# Side-chain swaps in an antibody Fv against a Paraburkholderia lacunae protein

A tyrosine stood out from one of the target's helices, met by loops from both antibody chains. The target was a cytoplasmic protein from Paraburkholderia lacunae, possibly a single domain of it. Every structure and binding outcome here came from computation, not experiment.

Target: MIEDRDLALEVSNRMLKINASIDDSIIFVQQHCSVEEIERFKMAMGEVMYKVFEEALIPIYKKHPDLVPKGQRVSGIND

Starting Fv: VH: QVQLQQSGPGLVKPSQTLSLTCGISGDSVSNSDSAWNWLRQSPSRGLEWLGRTEYLSEWRNDYAVSMKSRITINPDTSRNQFSLQLNSVTPEDTAVYYCARNSSRGGFFFYYSFDVWGRGTLVTVSS VL: QSVLTQPPSASGTPGQRVTISCSGSSSIRNGLRVNWYQQVPGKPPKLLIYYAYLRASGVSDRFSGSKSGTSASLAISGLQSEDEADYYCEAFDKDLNASVFGGGTKLTVL

Here is the predicted structure of the unmutated complex.
Amino acid sequence: MIEDRDLALEVSNRMLKINASIDDSIIFVQQHCSVEEIERFKMAMGEVMYKVFEEALIPIYKKHPDLVPKGQRVSGIND
Amino acid sequence: QVQLQQSGPGLVKPSQTLSLTCGISGDSVSNSDSAWNWLRQSPSRGLEWLGRTEYLSEWRNDYAVSMKSRITINPDTSRNQFSLQLNSVTPEDTAVYYCARNSSRGGFFFYYSFDVWGRGTLVTVSS
Amino acid sequence: QSVLTQPPSASGTPGQRVTISCSGSSSIRNGLRVNWYQQVPGKPPKLLIYYAYLRASGVSDRFSGSKSGTSASLAISGLQSEDEADYYCEAFDKDLNASVFGGGTKLTVL
Repeated sequence: MIEDRDLALEVSNRMLKINASIDDSIIFVQQHCSVEEIERFKMAMGEVMYKVFEEALIPIYKKHPDLVPKGQRVSGIND
Repeated sequence: QVQLQQSGPGLVKPSQTLSLTCGISGDSVSNSDSAWNWLRQSPSRGLEWLGRTEYLSEWRNDYAVSMKSRITINPDTSRNQFSLQLNSVTPEDTAVYYCARNSSRGGFFFYYSFDVWGRGTLVTVSS
Repeated sequence: QSVLTQPPSASGTPGQRVTISCSGSSSIRNGLRVNWYQQVPGKPPKLLIYYAYLRASGVSDRFSGSKSGTSASLAISGLQSEDEADYYCEAFDKDLNASVFGGGTKLTVL
């Protein structure tokens, strides 16, 4: 994906921050919205967050396995 | 560490109600990051999800379409447990019944997986 | 409606690599966020892999997950006799608001 490790690190950190912001929005919805709104929003945003992981993070990690966050075990990458 | 302790009778007569209970240690039945499920397994149907209870802003129950007319799942916050009632049982309801937890948060994204299971309870519906 | 399809059986010899596939209907297939469970006879299922790629805590590095096109796969490398078990894939079907399991794959270690 991205050959330079320092650039790959920066991009991966930006993608993780995007998913953290989406998660913060899920928490806000859980605190203020109806059960039906919470379920719909969590499911929809869960799909978006997974797409960020699969399309952006996985390719970076395949090239730079050492960038996988500690405690995460991604098949075939940081085994 | 989260553990699930199942209890209930293993023999039920046709047309009666199957009742099981799942006790929770290491987590709360009202934890909004968790959902609490009943499943069953038989040679003829394999693994089959029956229903779920979870606390979001209020209690929400979801049931398998095939079970909806006969099933009730109830949380009990004071005892930290949840129950299954299945009405009007037939021999086709003979199975090993499991309670299981969905975990809803990971390091990368929101997910649904059954990460903790009870030991299972064989329920035989005698004919 | 929604069905996850697995081969009913698989086999290998100790030390080999075995793969087990899982494919679903279009309503599940769009996510392909498949979970994998091992079930030893007489015991409950045990989570191995979640959301196609992530290895659950305490699970051996010999188990790995992947997906390609229309299917997800579980791979077991360095096959051992204790890997002889039933393996299930599972996915959440958003249209049914329900989890759906595959029929299971009985793995035999020869």

H: and L: mark the binder's heavy and light chains, each numbered sequentially; unprefixed residues are the target's. Each variant was made from the reference, the best design at that point, and compared with it.

## F to H at H:110, K to R at L:94

H:F110 in CDR-H3 rested against K42, and L:K94 in CDR-L3 formed a salt bridge with E47. Together the swaps lowered predicted affinity. Histidine still met K42, but arginine only grazed E47, and H:R105 lost its salt bridge to D23. The lost charge pairs may explain the drop, though neither swap was isolated.

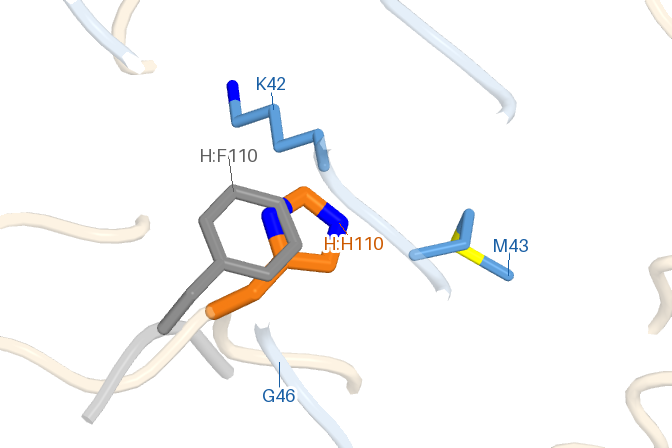
F to H at H:110 near K42, M43 and G46, with the old side chain gray, the new one orange and target residues blue. Dashes in these pictures mark polar contacts in a single prediction; the text follows the consensus of the predictions, so the two can differ.

## F to Y at H:110

This swap added a hydroxyl to the ring beside K42. Predicted binding went down. Tyrosine kept the contact and added a hydrogen bond to K42, so the contacts did not explain the loss.

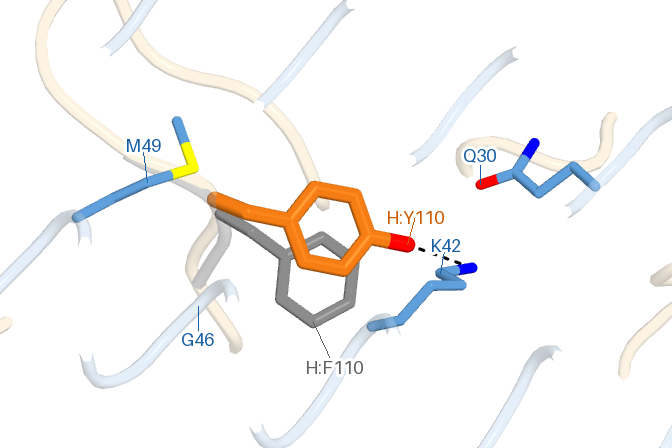
F to Y at H:110, with Q30, K42, G46 and M49.

## Y to F at L:53

L:Y53 in CDR-L2 lay against E54 and hydrogen-bonded to it, while backbone hydrogen bonds tied it to S75. The binding outlook was strongly negative in the prediction. No reliable bound arrangement emerged. Since only the hydroxyl was removed, its bond to E54 probably helped seat the loop.

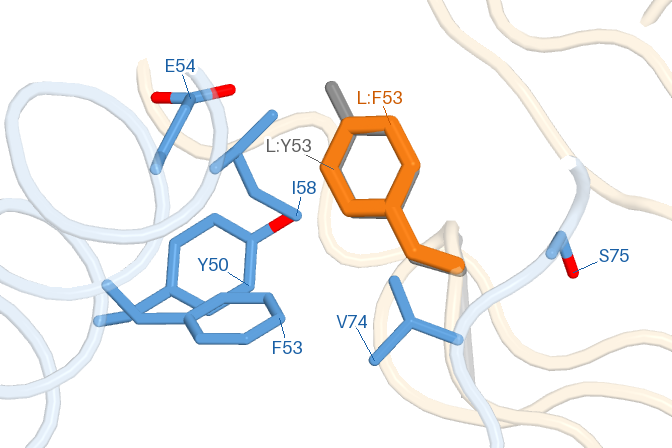
Y to F at L:53, with Y50, F53, E54, I58, V74 and S75.

## K to H at L:94

The lysine had paired with E47. Computed affinity fell sharply relative to the reference. The complex could not be modelled with confidence. Histidine, shorter and mostly uncharged, probably could not replace the salt bridge.

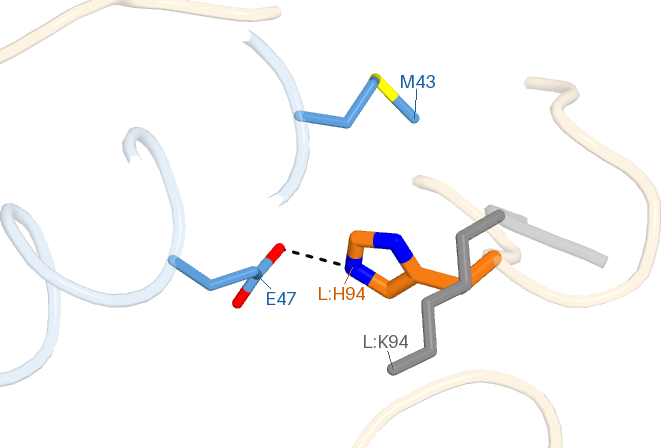
K to H at L:94, with M43 and E47.

## F to L at H:108

H:F108 in CDR-H3 sat in a largely hydrophobic pocket including L16, F53, L57, Y61 and V74. With leucine, the modelled complex appeared less stable. It kept a backbone hydrogen bond to N19 but otherwise reached only F53 and Q72. A partly emptied pocket, with nothing to compensate, was the likely cost.

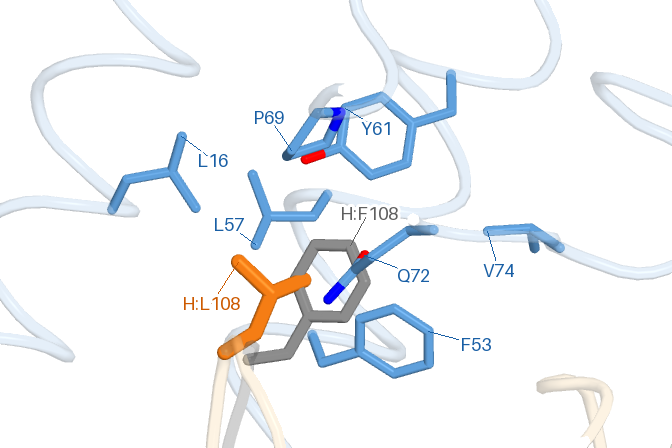
F to L at H:108, with L16, F53, L57, Y61, P69, Q72 and V74.

## R to Y at H:60

H:R60 in CDR-H2 touched V35 and formed a salt bridge with E39. The swap raised predicted affinity, and this variant became the reference. Tyrosine lay against both residues, and the acidic H:D62 no longer crowded E39. A broad ring may have covered this patch well enough to outweigh the lost charge pair.

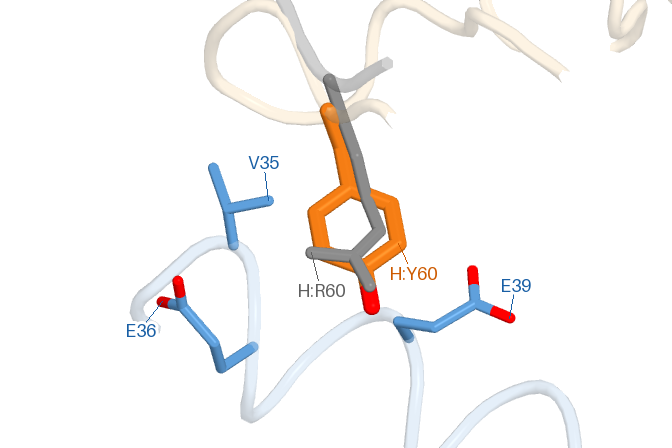
R to Y at H:60, with V35, E36 and E39.

## S to G at H:57, Y to V at H:60, Y to L at L:53

H:S57 skimmed the surface around C33, H:Y60 covered V35 and E39, and L:Y53 bonded to E54 and S75. Predicted binding dropped steeply. Glycine made no lasting contact, valine kept the same partners, and H:D62 approached E39 again. Leucine touched I58 and V74 and held S75, but lost E54. That loss echoed the phenylalanine result, although all three swaps could have contributed.

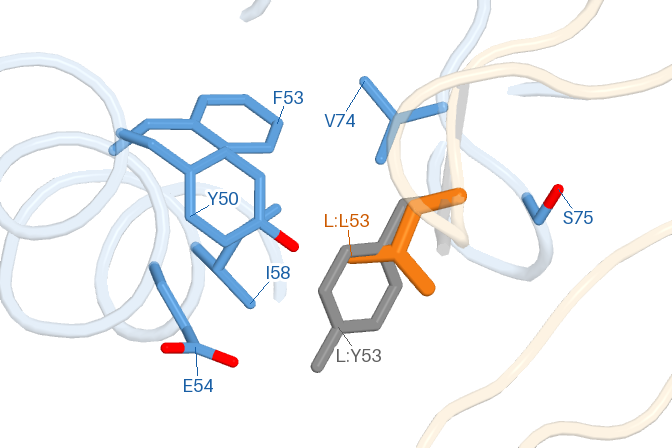
Y to L at L:53, with Y50, F53, E54, I58, V74 and S75.

## F to Y at H:110, alongside H:Y60

The phenylalanine again started against K42. The predicted effect on binding was unfavorable. This time tyrosine hydrogen-bonded to D23 and touched I26 and M49, while H:F108 lost V74. The new contacts may have come at the price of shifting CDR-H3.

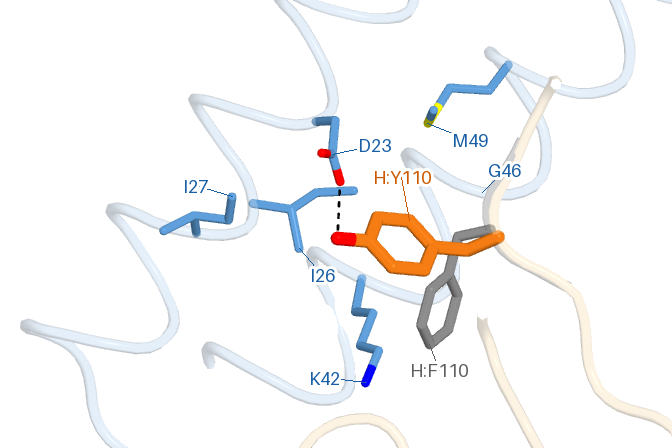
F to Y at H:110, with D23, I26, I27, K42, G46 and M49.

## S to L at H:32, F to V at H:108, L to G at L:32

H:S32 in CDR-H1 brushed Q30 and K42, H:F108 filled its pocket, and L:L32 in CDR-L1 grazed Y50. Computed affinity increased, and all three swaps entered the reference.

H:L32 had no consistent partner, L:G32 still grazed Y50, and H:V108 left the pocket for A20. H:E54 gained a salt bridge to K42, while H:F109 traded M49 and Y50 for Q72. The interface seemed to have rearranged so that the pocket was dispensable, but no single swap could take the credit.

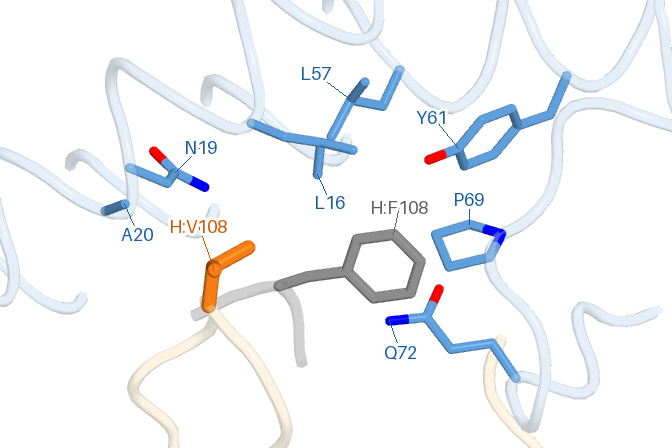
F to V at H:108, with L16, N19, A20, L57, Y61, P69 and Q72.

## V to R at H:108, F to L at H:110, G to T at L:31

H:V108 touched A20, H:F110 now nestled among I26, K42, G46 and M49, and L:G31 had no regular contact. The complex was predicted to be less stable with these swaps. Arginine took over I26 and M49 and paired with D23, which H:R105 released. Leucine disengaged, and threonine only brushed E47 and Y50. Arginine may simply have displaced useful contacts, though the swaps were not separated.

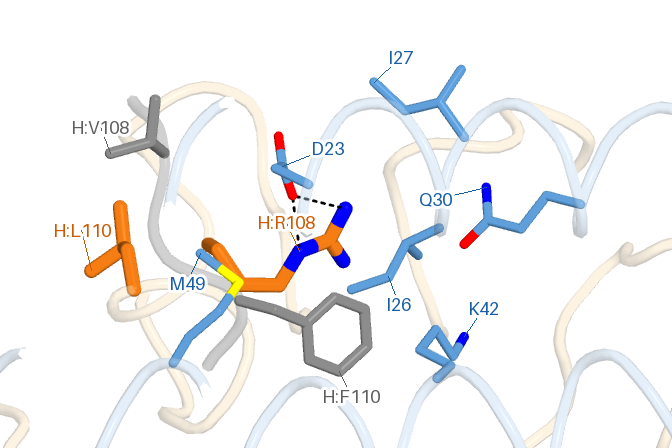
V to R at H:108 and F to L at H:110, with the old binder laid onto the new pose near D23, I26, K42 and M49.

## R to P at L:33, R to L at L:55

L:R33 leaned on Y50. L:R55 paired with D79 and bonded backbone to backbone with R73, which brought like charges together. The swaps raised predicted affinity, and both were kept.

Proline stayed on Y50. Leucine retained the backbone bond and lay against R73 and S75, and L:Y53 regained a hydrogen bond to E54 that had lapsed. Relief of repulsion at R73 plausibly helped, but proline may have contributed too.

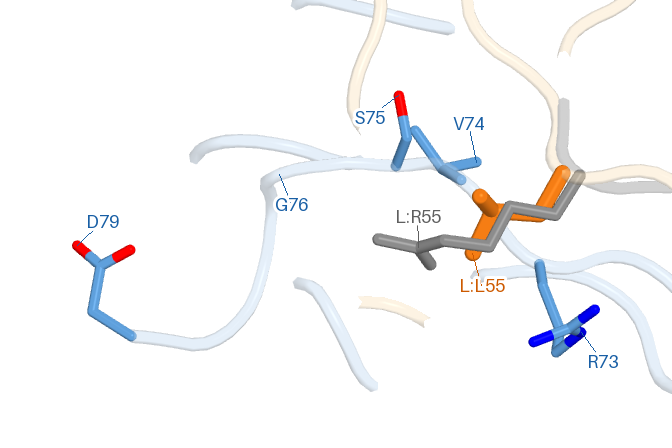
R to L at L:55, with R73, V74, S75, G76 and D79.

## A to S at L:52

This CDR-L2 alanine only just reached Y50. Predicted binding moved upward, and the serine joined the reference. Its hydroxyl hydrogen-bonded to Y50, and L:Y51 gained contact with F53. A small polar group apparently fitted without crowding.

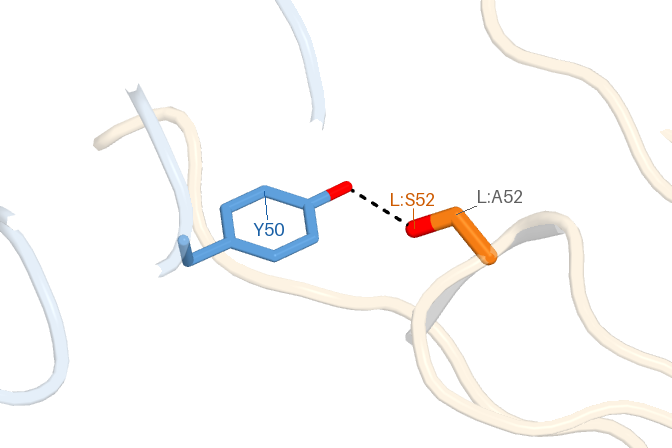
A to S at L:52, with Y50.

## Y to L at H:111

H:Y111 in CDR-H3 had no persistent target contact. The computed outlook was neutral, and the reference stood. Leucine was equally unengaged, which probably explained the tolerance, although H:R105 lost D23 and H:F109 lost F53.

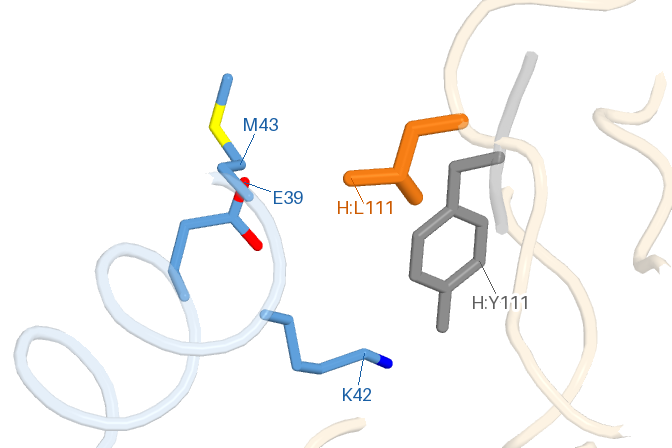
Y to L at H:111, with E39, K42 and M43.

## F to Y at H:110, alongside H:V108

In this reference, the phenylalanine rested on K42. Predicted affinity roughly matched the reference, so the swap was not kept. Tyrosine touched K42 and M49, and its hydroxyl again seemed to offer no net benefit.

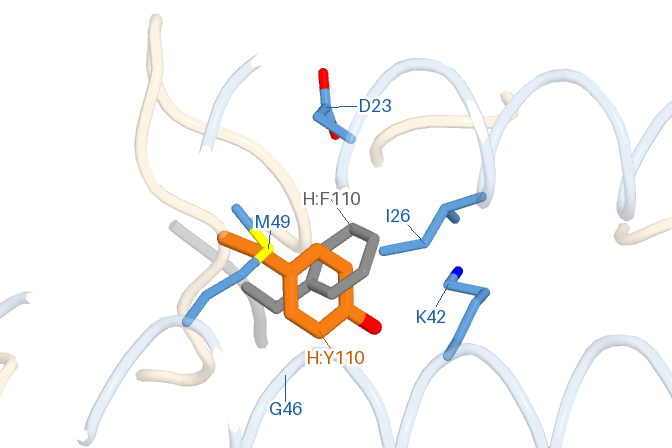
F to Y at H:110, with D23, I26, K42, G46 and M49.

## F to S at H:109

H:F109 lay against F53. With serine, the modelled complex appeared about as stable, and the reference was retained. Serine made no lasting contact and H:R105 lost D23, but H:Y111 gained a hydrogen bond to E47, perhaps compensating.

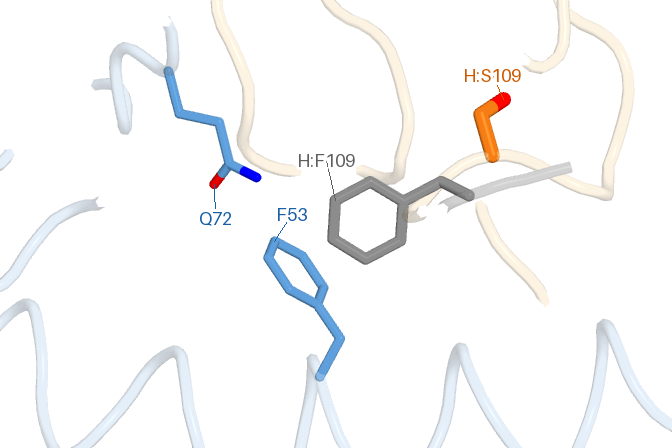
F to S at H:109, with F53 and Q72.

## The resulting design

The best design was the variant that introduced L:S52. It also carried H:L32, H:Y60, H:V108, L:G32, L:P33 and L:L55. Its interface was confidently modelled, and its predicted binding was far better than the start's.

Final Fv: VH: QVQLQQSGPGLVKPSQTLSLTCGISGDSVSNLDSAWNWLRQSPSRGLEWLGRTEYLSEWYNDYAVSMKSRITINPDTSRNQFSLQLNSVTPEDTAVYYCARNSSRGGVFFYYSFDVWGRGTLVTVSS VL: QSVLTQPPSASGTPGQRVTISCSGSSSIRNGGPVNWYQQVPGKPPKLLIYYSYLLASGVSDRFSGSKSGTSASLAISGLQSEDEADYYCEAFDKDLNASVFGGGTKLTVL

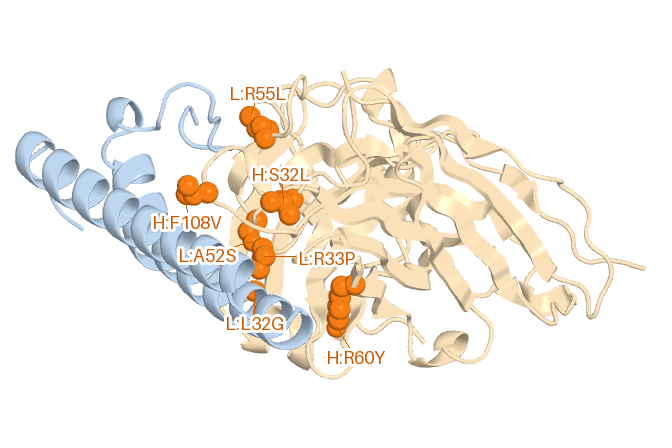
The whole final complex, with the target pale blue, the binder pale orange and side chains that differ from the start as orange spheres.

## What the predictions favored on this target

The predictions favored a light chain anchored by tyrosine at L:53, bonding to E54, and lysine at L:94, pairing with E47. Every variant that replaced either fared worse. Around them, L:K67 paired with E54, serine at L:52 bonded to Y50, and backbone hydrogen bonds held R73 and S75. Uncharged residues at L:33 and L:55 were favored as a pair, suggesting that positive charge beside R73 is best avoided.

On the heavy chain, the predictions preferred tyrosine at H:60 over V35 and E39. Phenylalanine at H:110 was never bettered, even when tyrosine added a hydrogen bond. H:109 and H:111 each tolerated a smaller side chain. Shrinking H:F108 to leucine alone was disfavored, and valine there was supported only together with its companion swaps.